Shaping a Minibinder Against a PDZ Domain

The target was a PDZ domain-containing protein from Symbiodinium. Its site ran across several strands, their adjoining loops and the edge of a helix, mixing exposed aromatic rings with polar groups. Nothing was assayed: all structures and effects on binding were model predictions.

Target sequence: MADTGRTLGEEFDVMLSGGSGKWRLGAFTFKEHNGLRIAAIHSTGALCDWNKAHPEKQVKAGDLLVEIDSQKPEGGMRGNGKELYEELLRVPRPCRLVIGAGPLHVG

Starting binder, 94 residues: NLGLSPAEQASLERRKVLSLIILQPVFAEFDRRAERAAKMPPKFNKKSARKIVRDILKKHRKIHKKYKLKSGEQGRDLKAQMEDFLDGIIEDSQ

In silico complex, binder last:
């Protein structure tokens, strides 16, 4: 049995490096004041693929997306959930997501 | 965080957790329907995608009323997310 040992609120990186040039994050989200809350992760999509490839560093329901870094010179973008959701619609690949570990760790 | 006290923040976080738990049947059914649609791309189109979304919202009407998903900003956002994901499946199959 693997124990990931996540600390609530600890931030970690997720890299979205796209496939054929089209991608979907693959999650239901809620727009919150401090970020974009991951409500559920779909069985297909970028986050599901990340989780399969990185079992030690998975995104889980309850986690909070807090930064999107399109790797532009001005650095990553932090904002509220609405701003981050809209940035996801236009961010070029590859991009780096910063995720804060949330209170809900179970499927 | 926008001037909320620690108690107010805790109450908001508790409500968000309950919302995530309460909406899980909606999310699970959507995931099943979306996964099935991805396996049948020639027959899956925008009309059938919109029907899936309407059927889910109708089937879970009591949950949607409790959280004002039918007519509120949050409900329109949830509906749009379902539609955007299914539209993406259609586009990826083209």
């Amino acid at each position: 049995m693997a124990d990931t040992g996540r600390t609530l609120g600890e931030e970690f990186d997720v890299m979205l490096s796209g496939g054929s040039g089209k991608w979907r994050l693959g999650a239901f989200t809620f727009k919150e004041h401090n970020g974009l809350r991951i409500a559920a992760i779909h069985s297909t999509g970028a986050l599901c693929d990340w989780n399969k490839a990185h079992p030690e560093k998975q995104v889980k329901a309850g986690d909070l997306l807090v930064e999107i870094d399109s790797q532009k010179p001005e650095g990553g973008m932090r904002g509220n959930g609405k701003e981050l959701y809209e940035e996801l619609l236009r961010v070029p690949r590859p991009c780096r997501l910063v995720i804060g570990a949330g209170p809900l760790h179970v499927g | 965080n926008l001037g909320l006290s620690p108690a107010e923040q805790a109450s908001l976080e508790r409500r968000k957790v309950l919302s995530l738990i309460i909406l899980q049947p909606v999310f699970a059914e959507f995931d099943r329907r979306a996964e099935r649609a991805a396996k049948m791309p020639p027959k899956f189109n925008k009309k059938s995608a919109r029907k899936i979304v309407r059927d889910i919202l109708k089937k879970h009407r009591k949950i949607h009323k409790k959280y004002k998903l039918k007519s509120g900003e949050q409900g329109r956002d949830l509906k749009a997310q379902m539609e955007d994901f299914l539209d993406g499946i259609i586009e990826d199959s083209q």

Residues below are the binder's unless marked as the target's. At the start, Phe27 and Phe30 on helix 1 and Leu78, Gln81 and Met82 on helix 3 surrounded target Phe28. Each mutant was built on and compared with the baseline, the best design so far.

1. Bearing K62R/H64A, the binder was predicted to bind more strongly, and it became the baseline. Neither helix 2 position held a lasting target contact before or after. Elsewhere, Ile21 met target Val106 and Gln74 met target Phe30, while Asp84 lost its hydrogen bond to target Tyr85. Any benefit was presumably indirect.

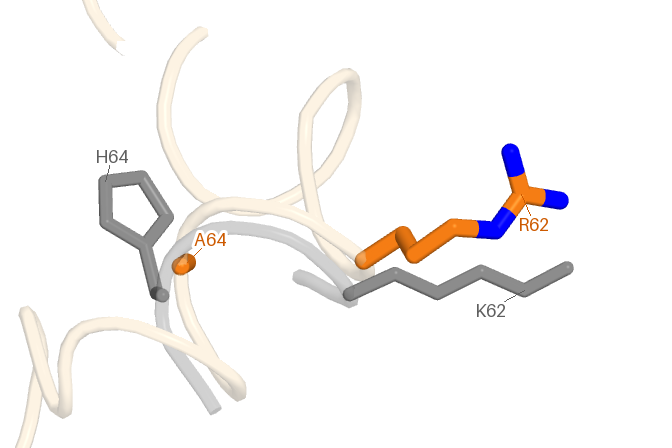
K62R/H64A, with old side chains gray and new ones orange; target residues, blue in these close-ups, are too distant to appear. Each close-up shows one of several predicted models, with close polar atoms joined by dashes; the text counts only contacts that most of the models share.

2. The D77Q/D87S mutant's predicted affinity sank below the baseline. On helix 3, Asp77 had formed a salt bridge with target Lys31. Glutamine instead lay against target Phe30 and Lys31 and hydrogen-bonded to the latter's backbone, perhaps a poor exchange for the charge pair. Position 87 stayed off the interface.

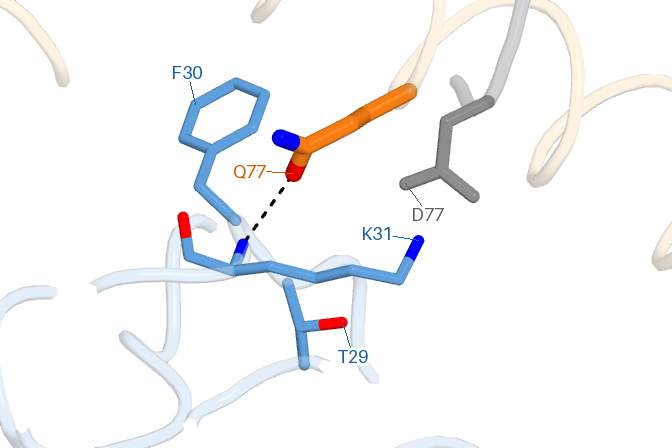
D77Q beside target Thr29, Phe30 and Lys31.

3. Given F30V/L78I/Q81I, the model expected greatly diminished binding and found no reliable pose. All three original residues had touched target Phe28, and Gln81 had hydrogen-bonded to target Thr29, including its backbone. Isoleucine's side chain cannot make such bonds, though no single substitution could be blamed.

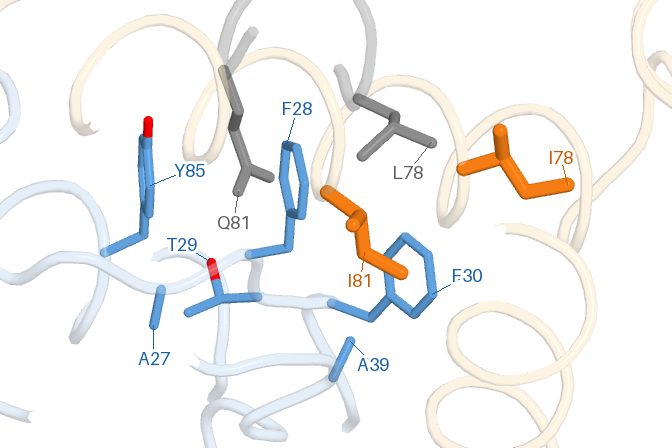
Q81I/L78I laid onto the earlier pose, near target Phe28, Thr29 and Tyr85.

4. Against the target, the D31H/Q81M/F85V form was predicted to perform far worse than the baseline, and could not be placed with confidence. Asp31 had hydrogen-bonded to target Ser43, and both it and Phe85 had rested on target His42. Methionine also lacked the amide of Gln81, so several supports plausibly went at once.

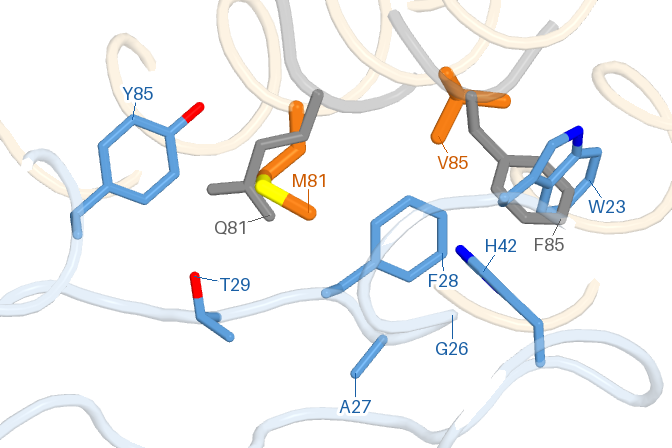
Q81M/F85V near target Phe28, Thr29 and His42.

5. Bearing F27Y/F30L/D84F, the binder was modelled as binding far less strongly. Tyr27 kept target Phe28 and Ala40 but lost target Phe30 and Ala39, while Leu30 no longer reached target His42. Gln24 and Asp31 lost backbone hydrogen bonds, suggesting that helix 1 sat less snugly. Phe84 found target Leu89, apparently without compensating.

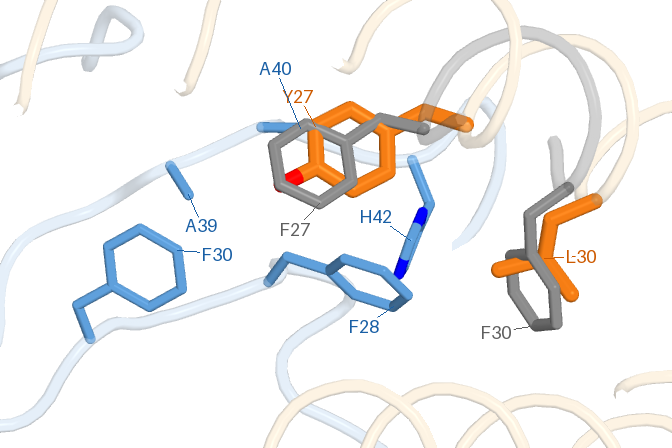
F27Y/F30L among target Phe28, Phe30, Ala39, Ala40 and His42.

6. The V17I/F30Y/G88S mutant's computed affinity fell below the baseline. On helix 1, Ile17 kept target Pro103 and traded target Val106 for target Gly62 and Leu104. Tyr30 retained the old ring's partners, and Ser88 hydrogen-bonded to target Arg24. Asp31, however, lost a hydrogen bond and packing with target Ser43, which may have outweighed the gains.

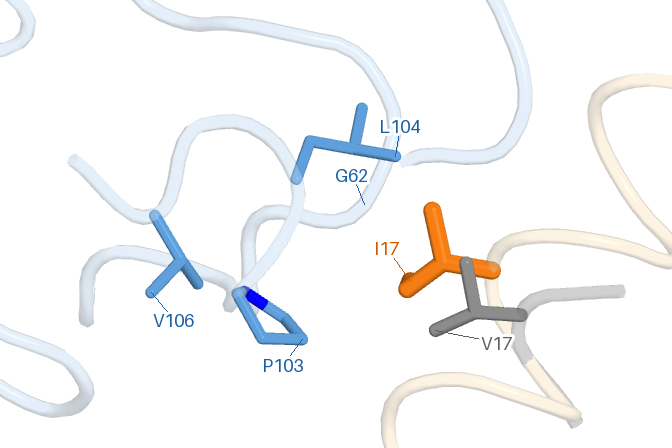
V17I beside target Gly62, Pro103, Leu104 and Val106.

7. Given F30Y/E35G/D92T, the model expected much weaker binding and offered no trustworthy arrangement. F30Y had still allowed docking in mutant 6, casting suspicion on its companions. Threonine removed the salt bridge between Asp92 and target Arg24. Glu35 had only grazed target Ser43, but glycine tends to destabilize helices.

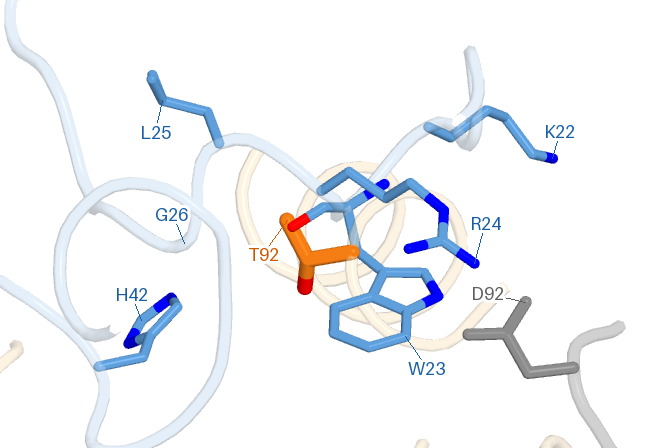
D92T laid onto the earlier pose, near target Lys22 and Arg24.

8. Against the target, the Q74R/F85Y/G88A form was computed to be on a par with the baseline, and was not kept. Arg74 lay on target Phe30 as glutamine had, and Ala88 made no lasting contact. Tyr85 kept target His42 and added a hydrogen bond to target Thr44, while Asp31 lost its packing against that histidine.

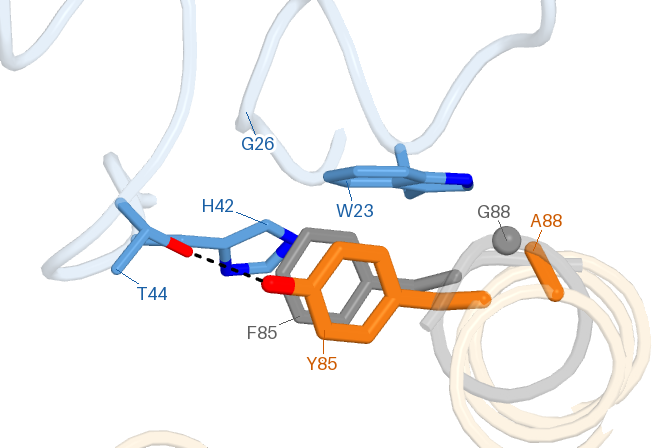
F85Y/G88A near target Trp23, His42 and Thr44.

9. Bearing L20V/G88F, the binder was predicted to bind far less strongly. Leu20, on helix 1, had spanned target Phe30, Arg37, Ala39 and Val106; the shorter valine held none of them. Phe88 pressed against target Trp23 and Arg24, and the binder shifted. Lost reach, added bulk or both could have displaced it.

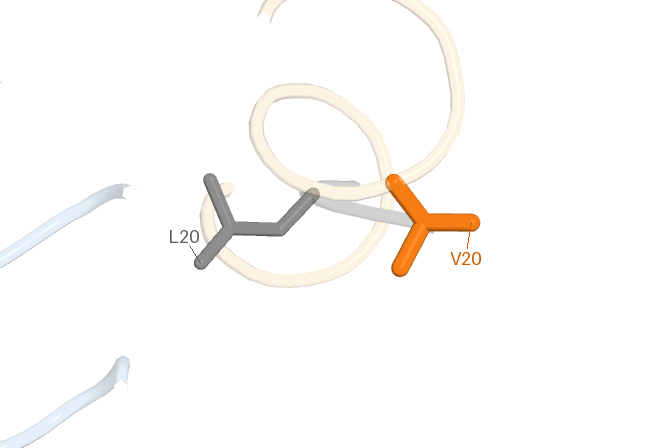
L20V, with the old binder laid onto the new pose and no target residue near enough to draw.

10. The I22E/K70P/F85Y mutant's predicted affinity rose, making it the new baseline. Tyr85 stayed on target His42, while helix position 22 and loop position 70 remained off the interface. Leu20 and Ile21 gained target Leu104 and Asp31 hydrogen-bonded to target His42, though Lys16 lost its salt bridge to target Glu32. Since F85Y had also appeared in a level mutant, it could not claim the credit.

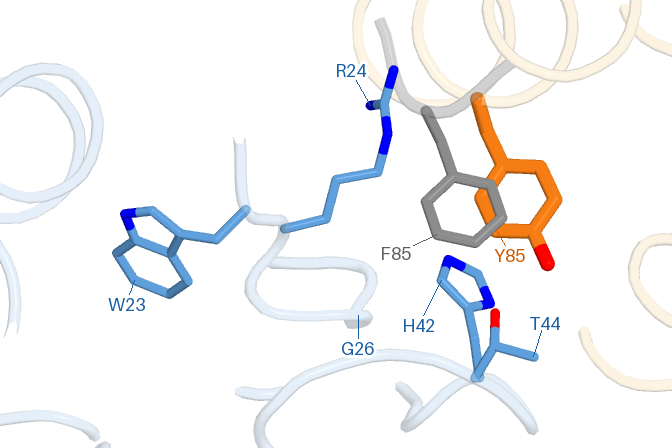
F85Y near target Arg24, His42 and Thr44.

11. Given I21L/L23E/N45H/K68N, the model expected improved binding, and all four substitutions entered the baseline. Leu21 kept target Leu104, Glu23 just brushed target Phe30, and positions 45 and 68 made no lasting contact. Elsewhere, His60 reached target Phe30, Tyr85 met target Arg24, and Asp31 bonded to the backbone of target Ser43. Some other contacts lapsed, but the binder may have settled better overall.

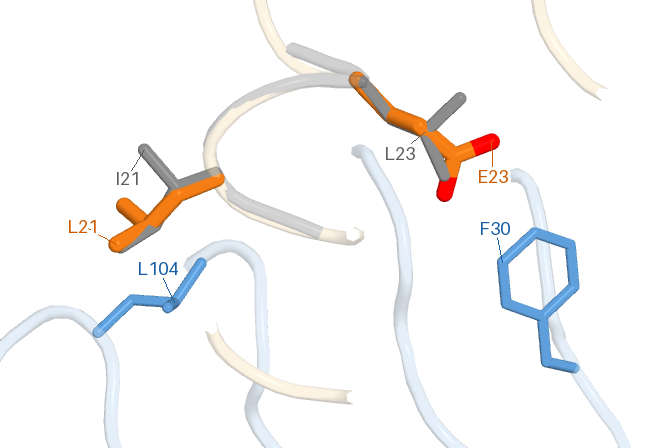
I21L/L23E beside target Phe30 and Leu104.

12. Against the target, the Q24N/Q81Y/D92W form was predicted to fare far worse than the baseline, with no dependable pose. Asparagine shortened the side chain that had bonded to the backbone of target Ala39. Large rings replaced both the Gln81 amide at target Thr29 and the Asp92 charge at target Lys22 and Arg24. Any of these might have mattered.

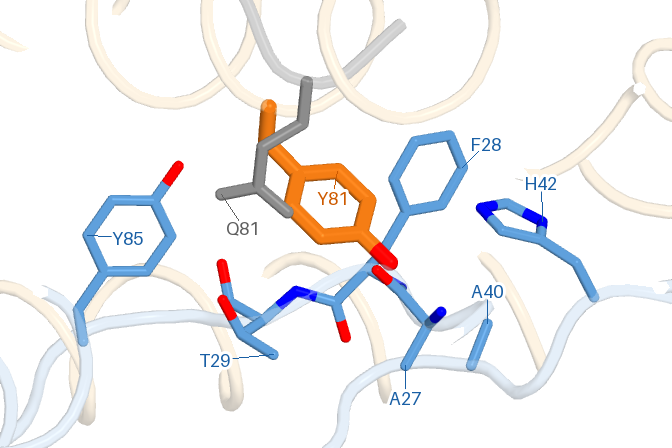
Q81Y laid onto the earlier pose, near target Phe28, Thr29 and Tyr85.

13. Bearing L20V/Q81I/I89V, the binder was expected to bind far more weakly, and its placement was uncertain. Ile89 had only skimmed target Arg24 and Thr44. The likelier causes were shortening Leu20, which had covered target Ala39 and Leu104, and removing the hydrogen bonds of Gln81.

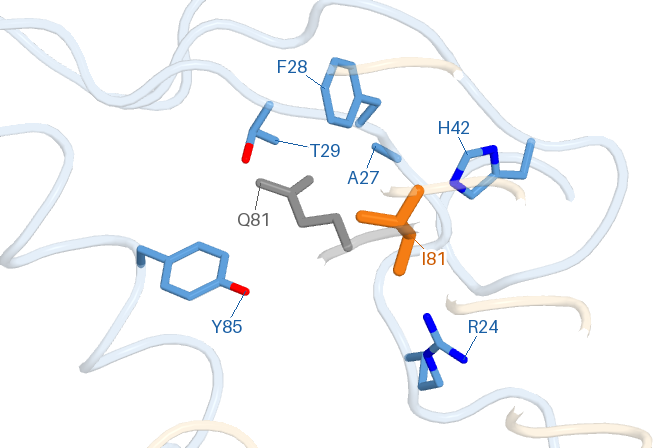
Q81I near target Phe28, Thr29 and Tyr85.

14. The K16T/F30W/Q81G/D92A mutant's modelled affinity dropped far below the baseline. Trp30 kept target Phe28 and His42, but Gly81 lost the bonds to target Thr29. Thr16 gave up a restored salt bridge to target Glu32, and Ala92 those to target Lys22 and Arg24. The binder moved, consistent with polar contacts having held it in register.

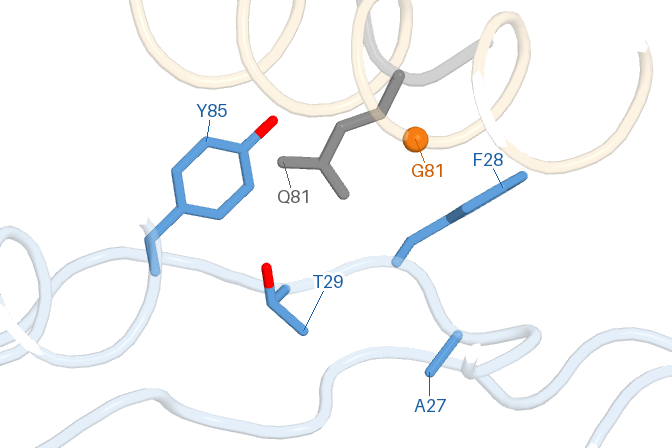
Q81G near target Phe28, Thr29 and Tyr85.

15. Given V17E/R61K/G88A/D92E, the model expected sharply diminished binding. Val17 had rested on target Pro103, whereas glutamate hardly touched it, and a charge probably suited that nonpolar ring poorly. Glu92 kept the salt bridge to target Arg24 but not to target Lys22. Lys61 stayed off the interface, and Ala88 merely grazed target Arg24.

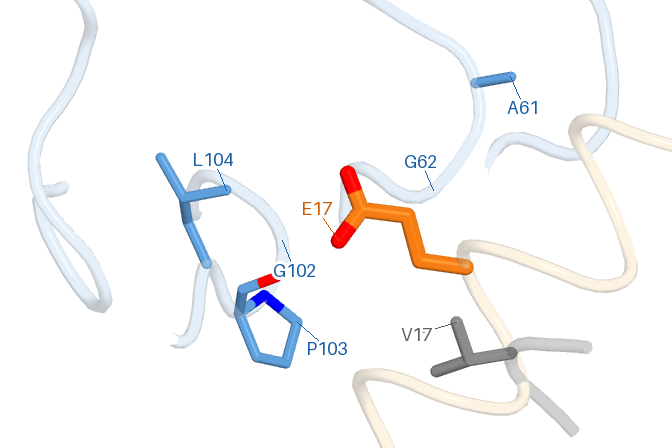
V17E near target Pro103 and Leu104.

16. Against the target, the L21P/E23Q/D31I/Q74M form was computed to perform far worse than the baseline. Pro21 lost target Leu104 and may have distorted helix 1. Ile31 touched target Phe28 and His42 but gave up the hydrogen bonds to target His42 and Ser43. Met74 kept target Phe30, Gln23 held no contact, and the binder changed position.

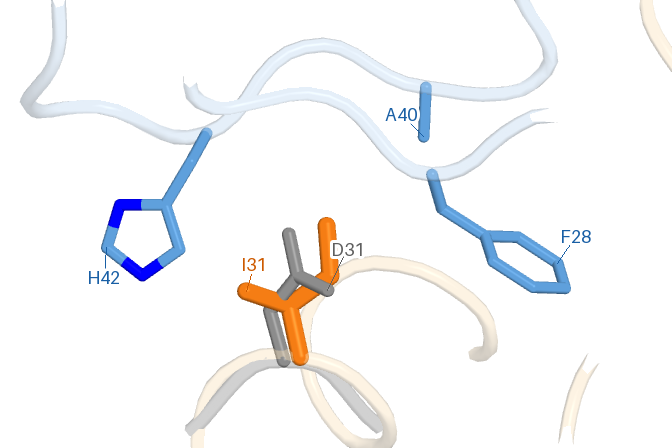
D31I near target Phe28, Ala40 and His42, with the old binder laid onto the new pose.

17. Bearing V17A/L21I/R50K, the binder had about the same predicted strength, and the baseline stood. Ala17 only brushed target Pro103 and Leu104, Ile21 kept target Leu104, and position 50 stayed off the interface. This edge apparently tolerated modest nonpolar changes.

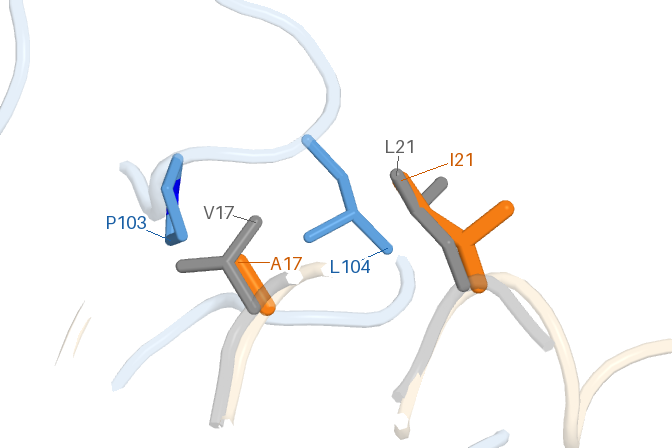
V17A/L21I beside target Pro103 and Leu104.

18. The L20T/I89Y mutant's predicted affinity slipped below the baseline. The shorter, more polar Thr20 touched target Ala61 in place of target Ala39 and Leu104, and Phe27 also lost target Ala39. Tyr89 hardly met target Arg24, and Tyr85 lost its contact there. As with valine, position 20 seemed to miss leucine's reach.

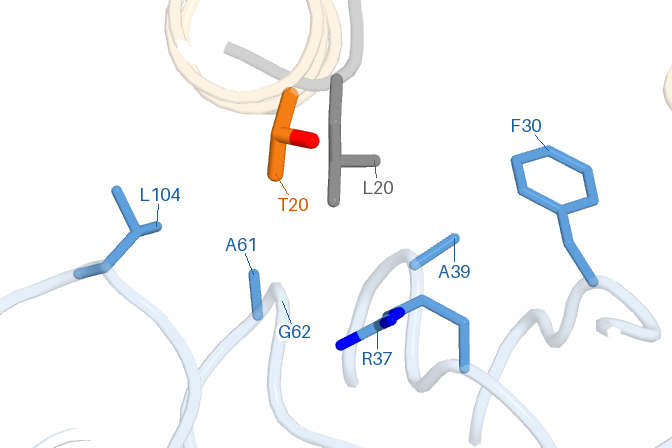
L20T near target Ala39, Ala61 and Leu104.

The best design was mutant 11, combining K62R/H64A, I22E/K70P/F85Y and I21L/L23E/N45H/K68N. Its predicted binding was far better than the starting binder's, and its interface was modelled with confidence.

Final sequence: NLGLSPAEQASLERRKVLSLLEEQPVFAEFDRRAERAAKMPPKFHKKSARKIVRDILKKHRRIAKKYNLPSGEQGRDLKAQMEDYLDGIIEDSQ

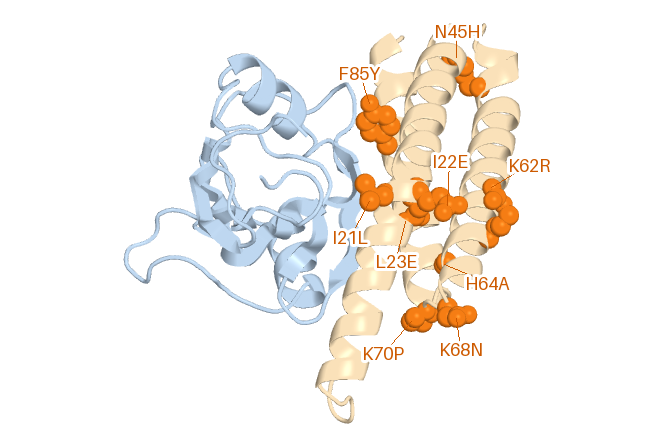
The final complex, with the target pale blue, the binder pale orange and side chains differing from the start as orange spheres.

Because substitutions always came in groups, the preferences of individual positions remained inferences. The predictions favored a nonpolar core of Phe27, Phe30, Leu78 and Met82 around target Phe28, with leucine at 20 reaching target Ala39 and Leu104, and an aromatic ring at 85 on target His42. Around that core they favored precise polar partners: Gln81 for target Thr29, Gln24 for the backbone of target Ala39, and Asp31 for target His42 and Ser43. Asp77 suited target Lys31, and Asp92 suited target Lys22 and Arg24.

Every mutant replacing Gln81, Asp31 or Asp92 had far weaker predicted binding, and every one replacing Leu20 or Phe30 also declined. Charge at 17, proline at 21 and bulk at 88 looked best avoided. The predicted gains came from preserving the core and its polar partners while varying the rim and positions away from the target.